# Substitutions in a nanobody against PqqD

The target is coenzyme PQQ synthesis protein D (PqqD) from Beggiatoa.

Target sequence: MTYPNYPKQIAVLSQQIDQEVVLHDPRTGKVYMLNPTASLIWSLCDGAHSTMDIVDTLQAQFRQTPDSLLITVEKTIAELTEYGLIQSAI

Starting nanobody, numbered sequentially along the chain: EVQLVESGGGLVQPGGSLRLSCAASGRTSGISAMGWFRQAPGKGRELVASIDYSDGSTYYPDSVEGRFTISRDNAKRMVYLQMNSLRAEDTAVYYCAAKTDGLFISVWGYWGQGTQVTVSS

The two are predicted to dock like this:
Amino acid sequence: MTYPNYPKQIAVLSQQIDQEVVLHDPRTGKVYMLNPTASLIWSLCDGAHSTMDIVDTLQAQFRQTPDSLLITVEKTIAELTEYGLIQSAI
Amino acid sequence: EVQLVESGGGLVQPGGSLRLSCAASGRTSGISAMGWFRQAPGKGRELVASIDYSDGSTYYPDSVEGRFTISRDNAKRMVYLQMNSLRAEDTAVYYCAAKTDGLFISVWGYWGQGTQVTVSS
């Protein structure tokens, strides 16, 4: 699985429901529900944060060690990328 | 691969009721929830009800809470949406959808073709 070093969202319609986000991909018609962890990570996929920048930004909100949180961030971005929700690298 | 077919849409007066049905066929293993979405002209699809297969819990947004009820009949492989106290703003195409789960992201990846509901006097 490959993804950009600075992941950036595609253009989607989004809706916040409690701590989760619902994404509507207009290209495929599919709808994705991001759990609270994925919602936070998604919000930082703006093309200006590396995976470590995302870890640093979120660290205060998670009890995980930085190394464990990095794994979580990487797995989440990999799922987003697999579904085509992250822009290809520039 | 699952196939979903909606029925029960139609024209109804404000304050009326309508019951939508969704028949599921094909491979249903791996489905974690069923839901109803609606799409008004020029708008995106809005989730209006869901039912989780693991514990039977339901979800409704504030716009339909207390008026809409989702239910299922596993023996018949059917999911229903009871819509009461209908308003003009409920006018939309209603879609049945099936959800599968990943580790962090769930996907509403299976959809019916939709059934039109029109609330007008």

All structures and binding outcomes here are computed predictions, not measurements.

## Mutant 1: Phe104Thr

Carrying Phe104Thr, the binder is predicted to interact with the target more strongly than the starting design does. In the binder's CDR3 loop, Phe104 lies against the target's helical residues Thr72, Lys75, Thr76 and Glu79. Threonine gives up that packing, rests against target Asn35 and forms a side-chain hydrogen bond to Glu79, while the backbone pairing with Asn35 survives.

Nearby, binder Trp108 gains contact with target Met33, and binder Ile105 loses its backbone hydrogen bond to Glu79. A hydroxyl suits a carboxylate, which may offset the lost ring here. This mutant becomes the working design.

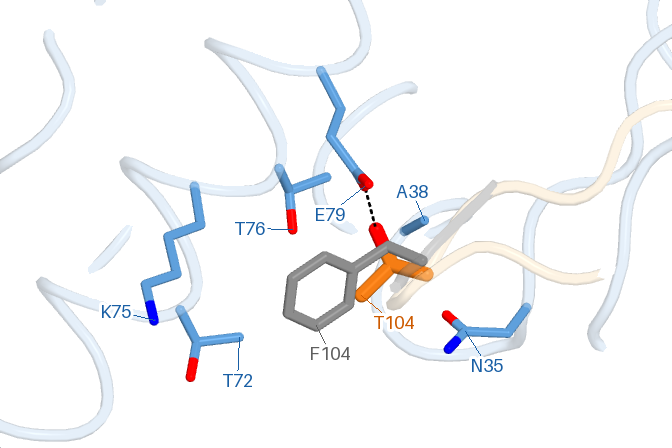
Phe104Thr beside target Asn35, Thr72, Lys75, Thr76 and Glu79, with the old side chain gray, the new one orange and target residues blue. Throughout, dashed lines are the polar contacts of just the one model drawn; only those that persist from model to model count as bonds in the text.

## Mutant 2: Leu103Pro + Ile105Val

I'd call Leu103Pro + Ile105Val roughly neutral for predicted binding. At CDR3 position 103, leucine and proline both only graze target Asn35 and Glu79. Ile105 sits in a largely hydrophobic pocket formed by target Tyr32 and Leu34 on a strand and Glu79, Leu80 and Tyr83 on a helix. The shorter valine loses touch with Leu80 but restores the backbone hydrogen bond to Glu79, perhaps an even trade. Neither substitution is kept.

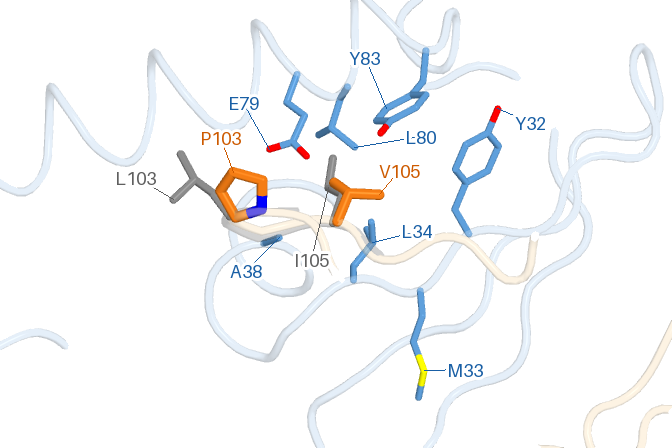
Leu103Pro + Ile105Val, with target Tyr32, Leu34, Glu79, Leu80 and Tyr83.

## Mutant 3: Ile105Val

For the Ile105Val variant, modelled binding probably stays about the same. Valine now reaches all of isoleucine's partners, including target Leu80, and adds the backbone hydrogen bond to Glu79. Both side chains are hydrophobic and beta-branched, and the pocket seems to accept either. The working design keeps isoleucine.

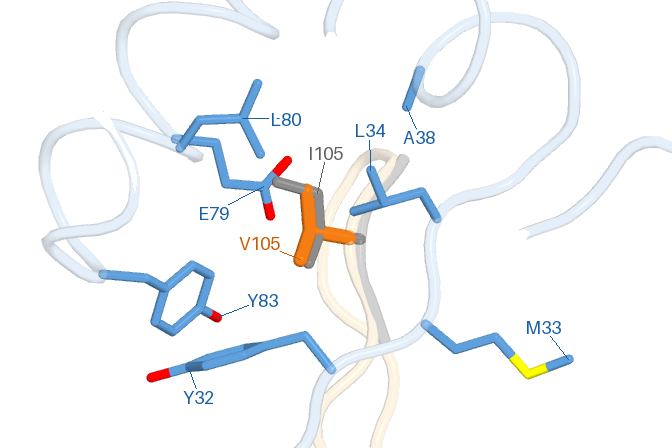
Ile105Val among target Tyr32, Leu34, Glu79, Leu80 and Tyr83.

## Mutant 4: Val107Leu

In terms of predicted binding, Val107Leu is neither a gain nor a loss. Val107, in CDR3, touches the rings of target Tyr32 and Tyr83, whereas leucine touches only Tyr32. The contact with Tyr83 therefore seems dispensable at this position. Valine stays.

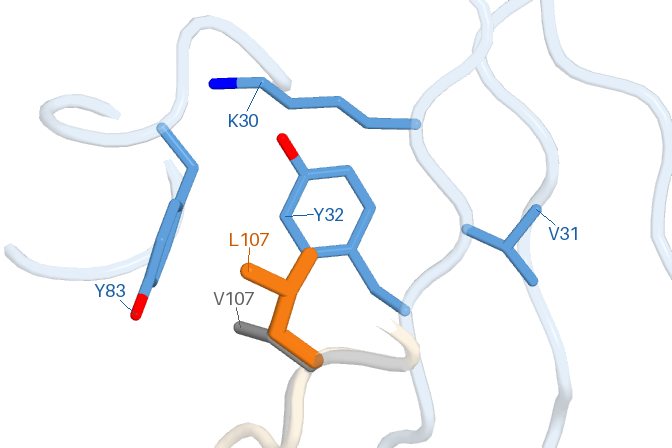
Val107Leu near target Tyr32 and Tyr83.

## Mutant 5: Ile105Tyr + Val107Ile

With Ile105Tyr + Val107Ile included, the binder is expected to fall far short of the working design. The original residues both contact target Tyr32 and Tyr83, but the mutant cannot be placed reliably on the target, so its contacts are unknown. A bulky tyrosine crowding the pocket is a plausible cause, although the two substitutions cannot be separated. Both are dropped.

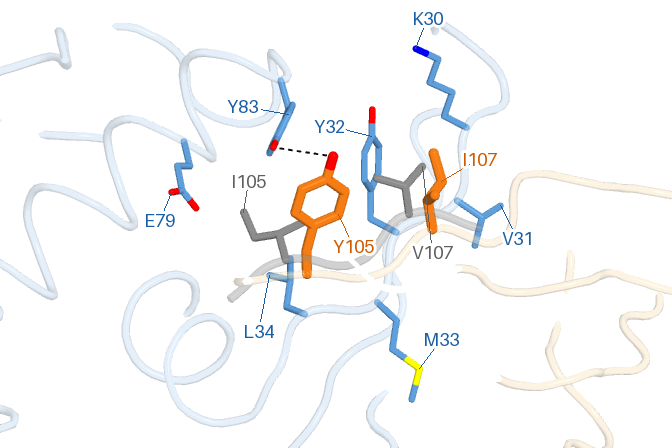
Ile105Tyr + Val107Ile, with target Tyr32, Leu34, Glu79 and Tyr83.

## Mutant 6: Lys99Arg

Carrying Lys99Arg, the binder forms a predicted interaction that about matches that of the working design. Lysine and arginine at this CDR3 position both lean on target Met33. Each has a long aliphatic stem that can lie against methionine, which may explain their equivalence. Lysine is retained.

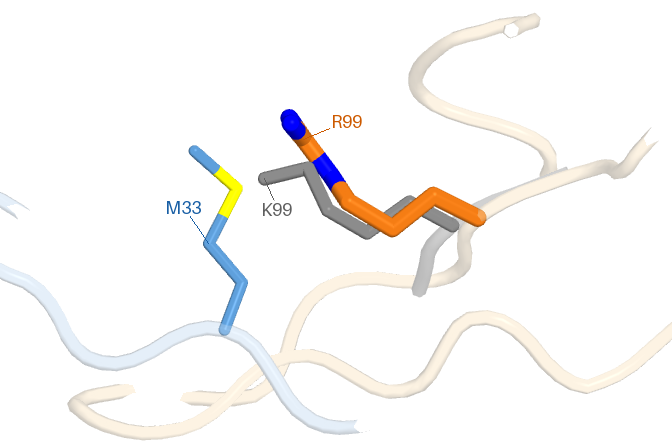
Lys99Arg next to target Met33.

## Mutant 7: Lys99His

Going by the prediction, I'd call Lys99His a loser for binding. Lysine reaches target Met33, but histidine makes no consistent contact with the target. Its shorter, stiffer side chain probably cannot span the gap, and the substitution is discarded.

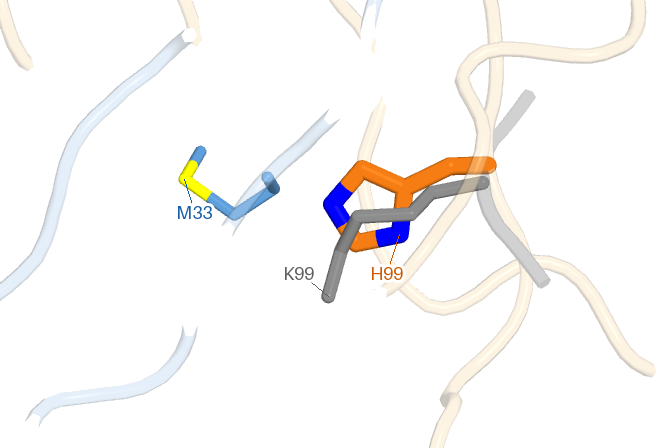
Lys99His, shown with target Met33.

## Mutant 8: Ile105Trp

For the Ile105Trp variant, computed binding deteriorates sharply. Isoleucine fits between the target's strand and helix, while the tryptophan mutant has no dependable bound arrangement. This substitution comes alone, so position 105 is responsible. The indole is probably too large for the pocket, and isoleucine stays.

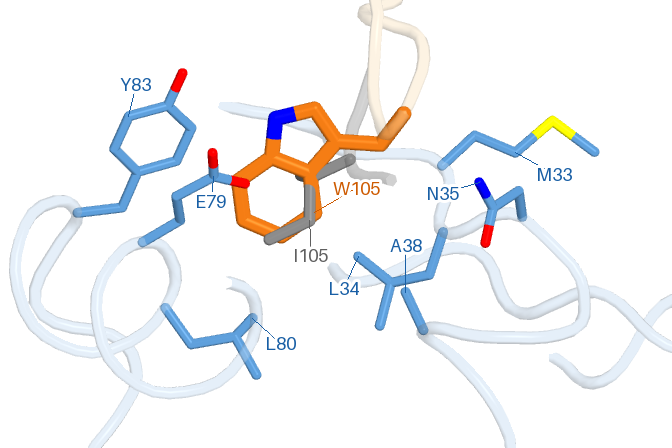
Ile105Trp, with target Leu34, Glu79, Leu80 and Tyr83.

## Mutant 9: Lys99Arg + Thr104Phe

In terms of predicted binding, Lys99Arg + Thr104Phe is an improvement over the working design. Arginine keeps the contact with target Met33. Phenylalanine trades threonine's packing on Asn35 and side-chain hydrogen bond to Glu79 for the helical surface of Thr72, Lys75, Thr76 and Glu79. The binder's backbone again donates hydrogen bonds to Glu79 at 104 and 105, while its Trp108 loses Met33.

Arginine alone was neutral, and phenylalanine alongside Lys99 fared worse than threonine. The benefit may thus depend on the combination, though the contacts do not show why. Both substitutions enter the working design.

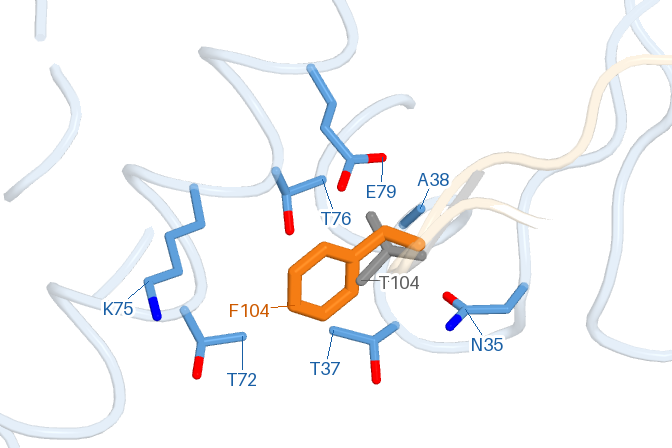
Thr104Phe, with target Asn35, Thr72, Lys75, Thr76 and Glu79.

## Mutant 10: Ile105Val

With Ile105Val included, the binder is predicted to outbind the working design. Valine preserves the pocket contacts and the backbone hydrogen bond to target Glu79, and binder Trp108 regains target Met33. The same substitution was neutral alongside Lys99 and Thr104, so its value appears to depend on the rest of the loop. Perhaps the smaller side chain lets this version settle more closely. Valine is carried forward.

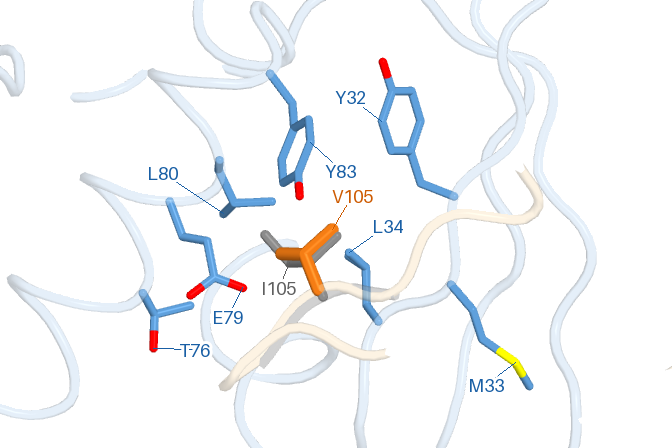
Ile105Val, with target Tyr32, Met33, Leu34, Glu79, Leu80 and Tyr83.

## Mutant 11: Phe104Tyr

Carrying Phe104Tyr, the binder is modelled to hold the target about as well as the working design does. Either ring covers target Thr37, Thr72, Lys75, Thr76 and Glu79, with the same backbone hydrogen bonds. The added hydroxyl finds no new partner, which may be why little changes. Phenylalanine remains.

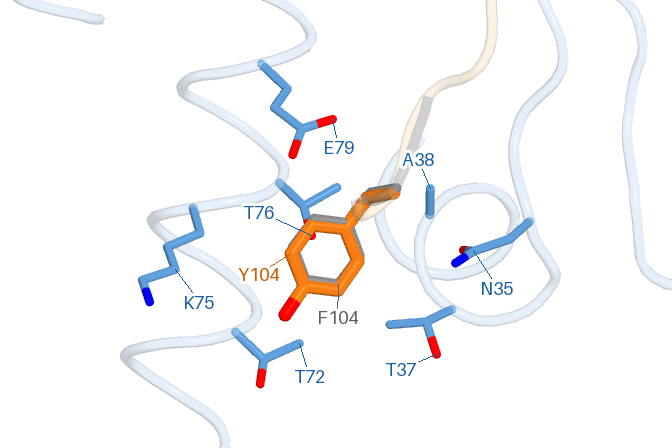
Phe104Tyr against target Thr37, Thr72, Lys75, Thr76 and Glu79.

## Mutant 12: Leu103Pro

I'd call Leu103Pro a winner for predicted binding. The backbone of Leu103 now hydrogen bonds to target Asn35 and Glu79. Proline, which has no amide hydrogen, keeps only the bond to Asn35, so the contacts do not explain the gain. Its ring may stiffen the loop in a useful shape, although no benefit appeared in mutant 2, with different neighbors. Proline joins the working design.

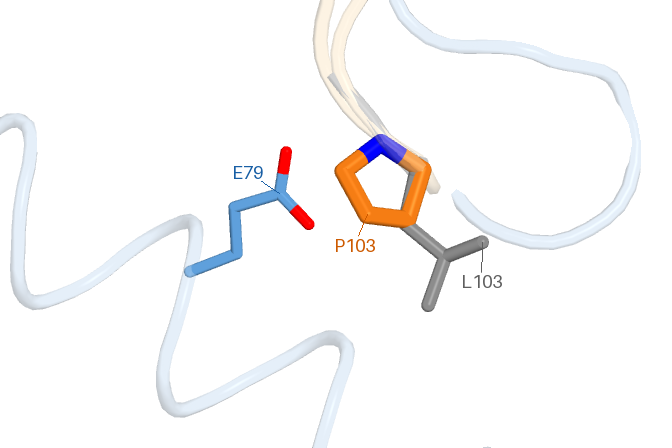
Leu103Pro near target Glu79.

## Mutant 13: Val105Tyr + Ser106Val

For the Val105Tyr + Ser106Val variant, predicted binding falls steeply. In the working design, Val105 occupies the pocket and the adjacent Ser106 pairs backbone to backbone with target Met33. The mutant yields no trustworthy complex. Tyrosine is the likelier cause, given the other aromatic residues tried at 105, but valine at 106 may contribute. Neither is kept.

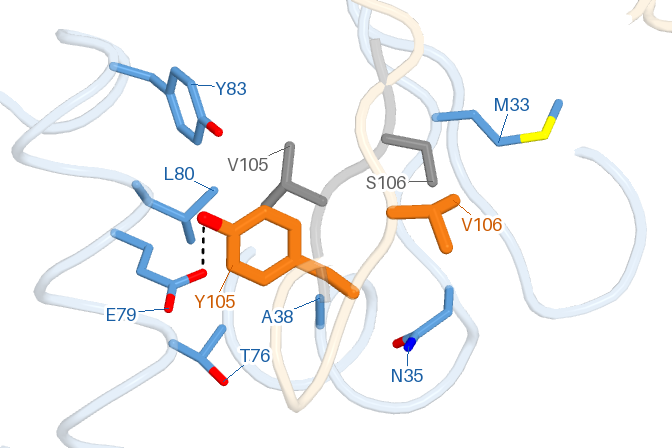
Val105Tyr + Ser106Val, with target Met33, Glu79, Leu80 and Tyr83.

## Mutant 14: Val105Arg

In terms of computed binding, Val105Arg is a large step backward. Valine's snug contacts give way to a binder with no settled position on the target. Although target Glu79 offers an opposite charge, a long, charged side chain probably cannot be buried beside Leu34 and Leu80. Valine stays.

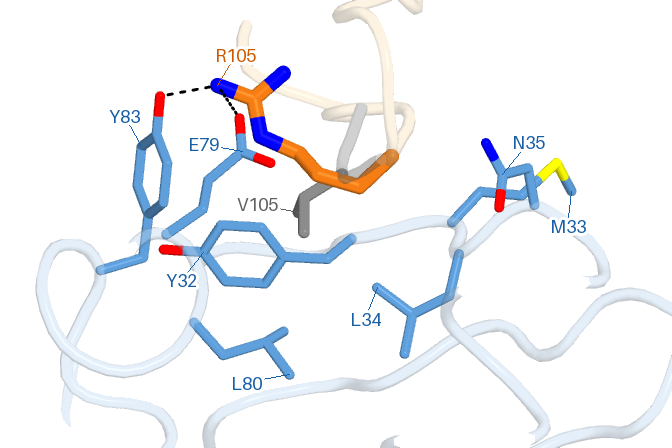
Val105Arg, with target Tyr32, Leu34, Glu79, Leu80 and Tyr83.

## Mutant 15: Phe104Thr + Ser106Tyr

With Phe104Thr + Ser106Tyr included, the binder is expected to underperform the working design. Threonine again hydrogen bonds to target Glu79 and touches Asn35, but abandons Thr37, Thr72, Lys75 and Thr76. Tyrosine keeps the backbone pairing with target Met33 and adds packing on Met33 and Asn35. Binder Pro103 loses its hydrogen bond to Asn35 and touches Glu79 instead.

The lost ring or a loop displaced by tyrosine could be responsible, and this mutant cannot distinguish them. Both substitutions are dropped.

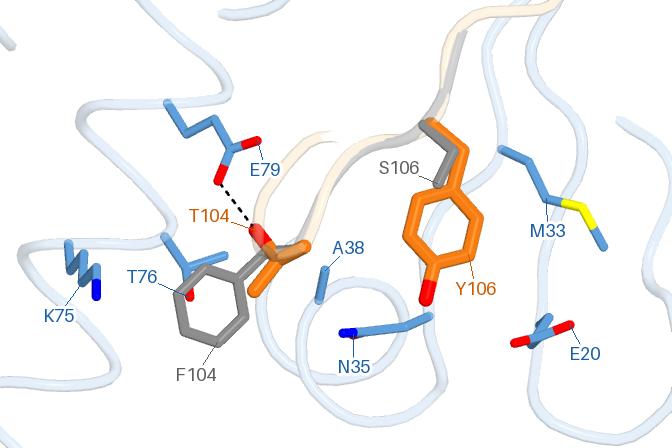
Phe104Thr + Ser106Tyr, with target Met33, Asn35, Lys75, Thr76 and Glu79.

## Mutant 16: Tyr59Met + Val105Leu

Carrying Tyr59Met + Val105Leu, the binder forms a weaker predicted interaction than the working design. In CDR2, methionine keeps tyrosine's contact with target Ile17 and also reaches Glu20 and Met33. Leucine stays in the pocket but loses target Tyr32 and the backbone hydrogen bond to Glu79.

Elsewhere, the binder's framework Leu47 gains target Val22, and its Pro103 and Phe104 gain packing on Glu79 while losing, respectively, the bond to Asn35 and the contact with Thr37. Leucine's different branching may shift the loop, but methionine could share the responsibility. Neither is adopted.

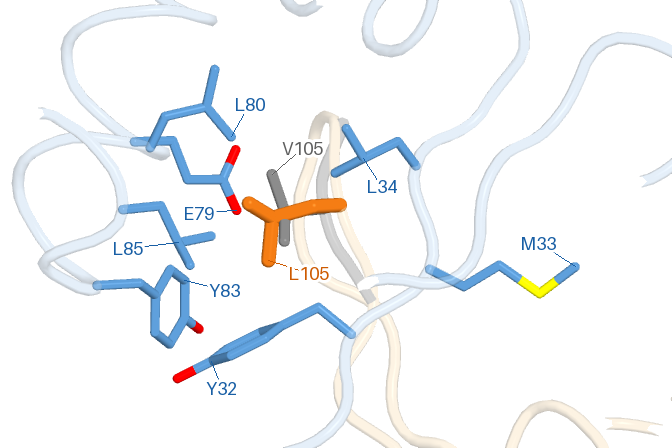
Val105Leu among target Tyr32, Leu34, Glu79, Leu80 and Tyr83.

## The final design and what PqqD wants

The best design overall is mutant 12, which differs from the start by Lys99Arg + Leu103Pro + Ile105Val and is predicted to bind far better, with a confidently modelled interface.

Final sequence: EVQLVESGGGLVQPGGSLRLSCAASGRTSGISAMGWFRQAPGKGRELVASIDYSDGSTYYPDSVEGRFTISRDNAKRMVYLQMNSLRAEDTAVYYCAARTDGPFVSVWGYWGQGTQVTVSS

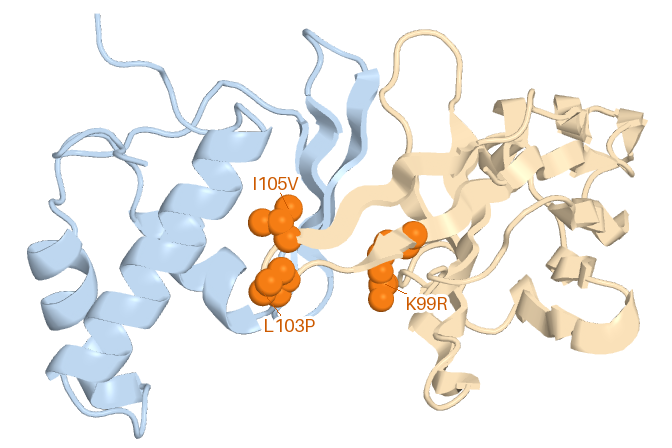
The whole final complex, with the target pale blue, the binder pale orange and the side chains that differ from the start as orange spheres.

The predictions favor a CDR3 that runs along the target's strand, with the backbone of binder residues 104, 106 and 108 paired to target Asn35, Met33 and Val31. Backbone hydrogen bonds from 104 and 105 also hold target Glu79. Around this core, binder Phe37, Trp108 and Trp111 cover target Val31, binder Leu47 and Tyr59 meet target Ile17, and binder Arg45 and Leu47 make backbone hydrogen bonds to target His24 and Gln15, respectively.

Binder position 105 appears the most demanding. The predictions favor a compact, beta-branched hydrophobic residue there, valine or, next best, isoleucine. They argue against tryptophan and arginine, and also against tyrosine and leucine, though those were tried only in pairs.

On the rest of the loop, the predictions favor arginine or lysine over histidine at 99 to reach target Met33, and proline at 103 in the final context. At 104 they favor phenylalanine or tyrosine against the helix, although threonine did better in the starting loop. Valine or leucine serves at 107, and nothing tried supports replacing Ser106 or Tyr59.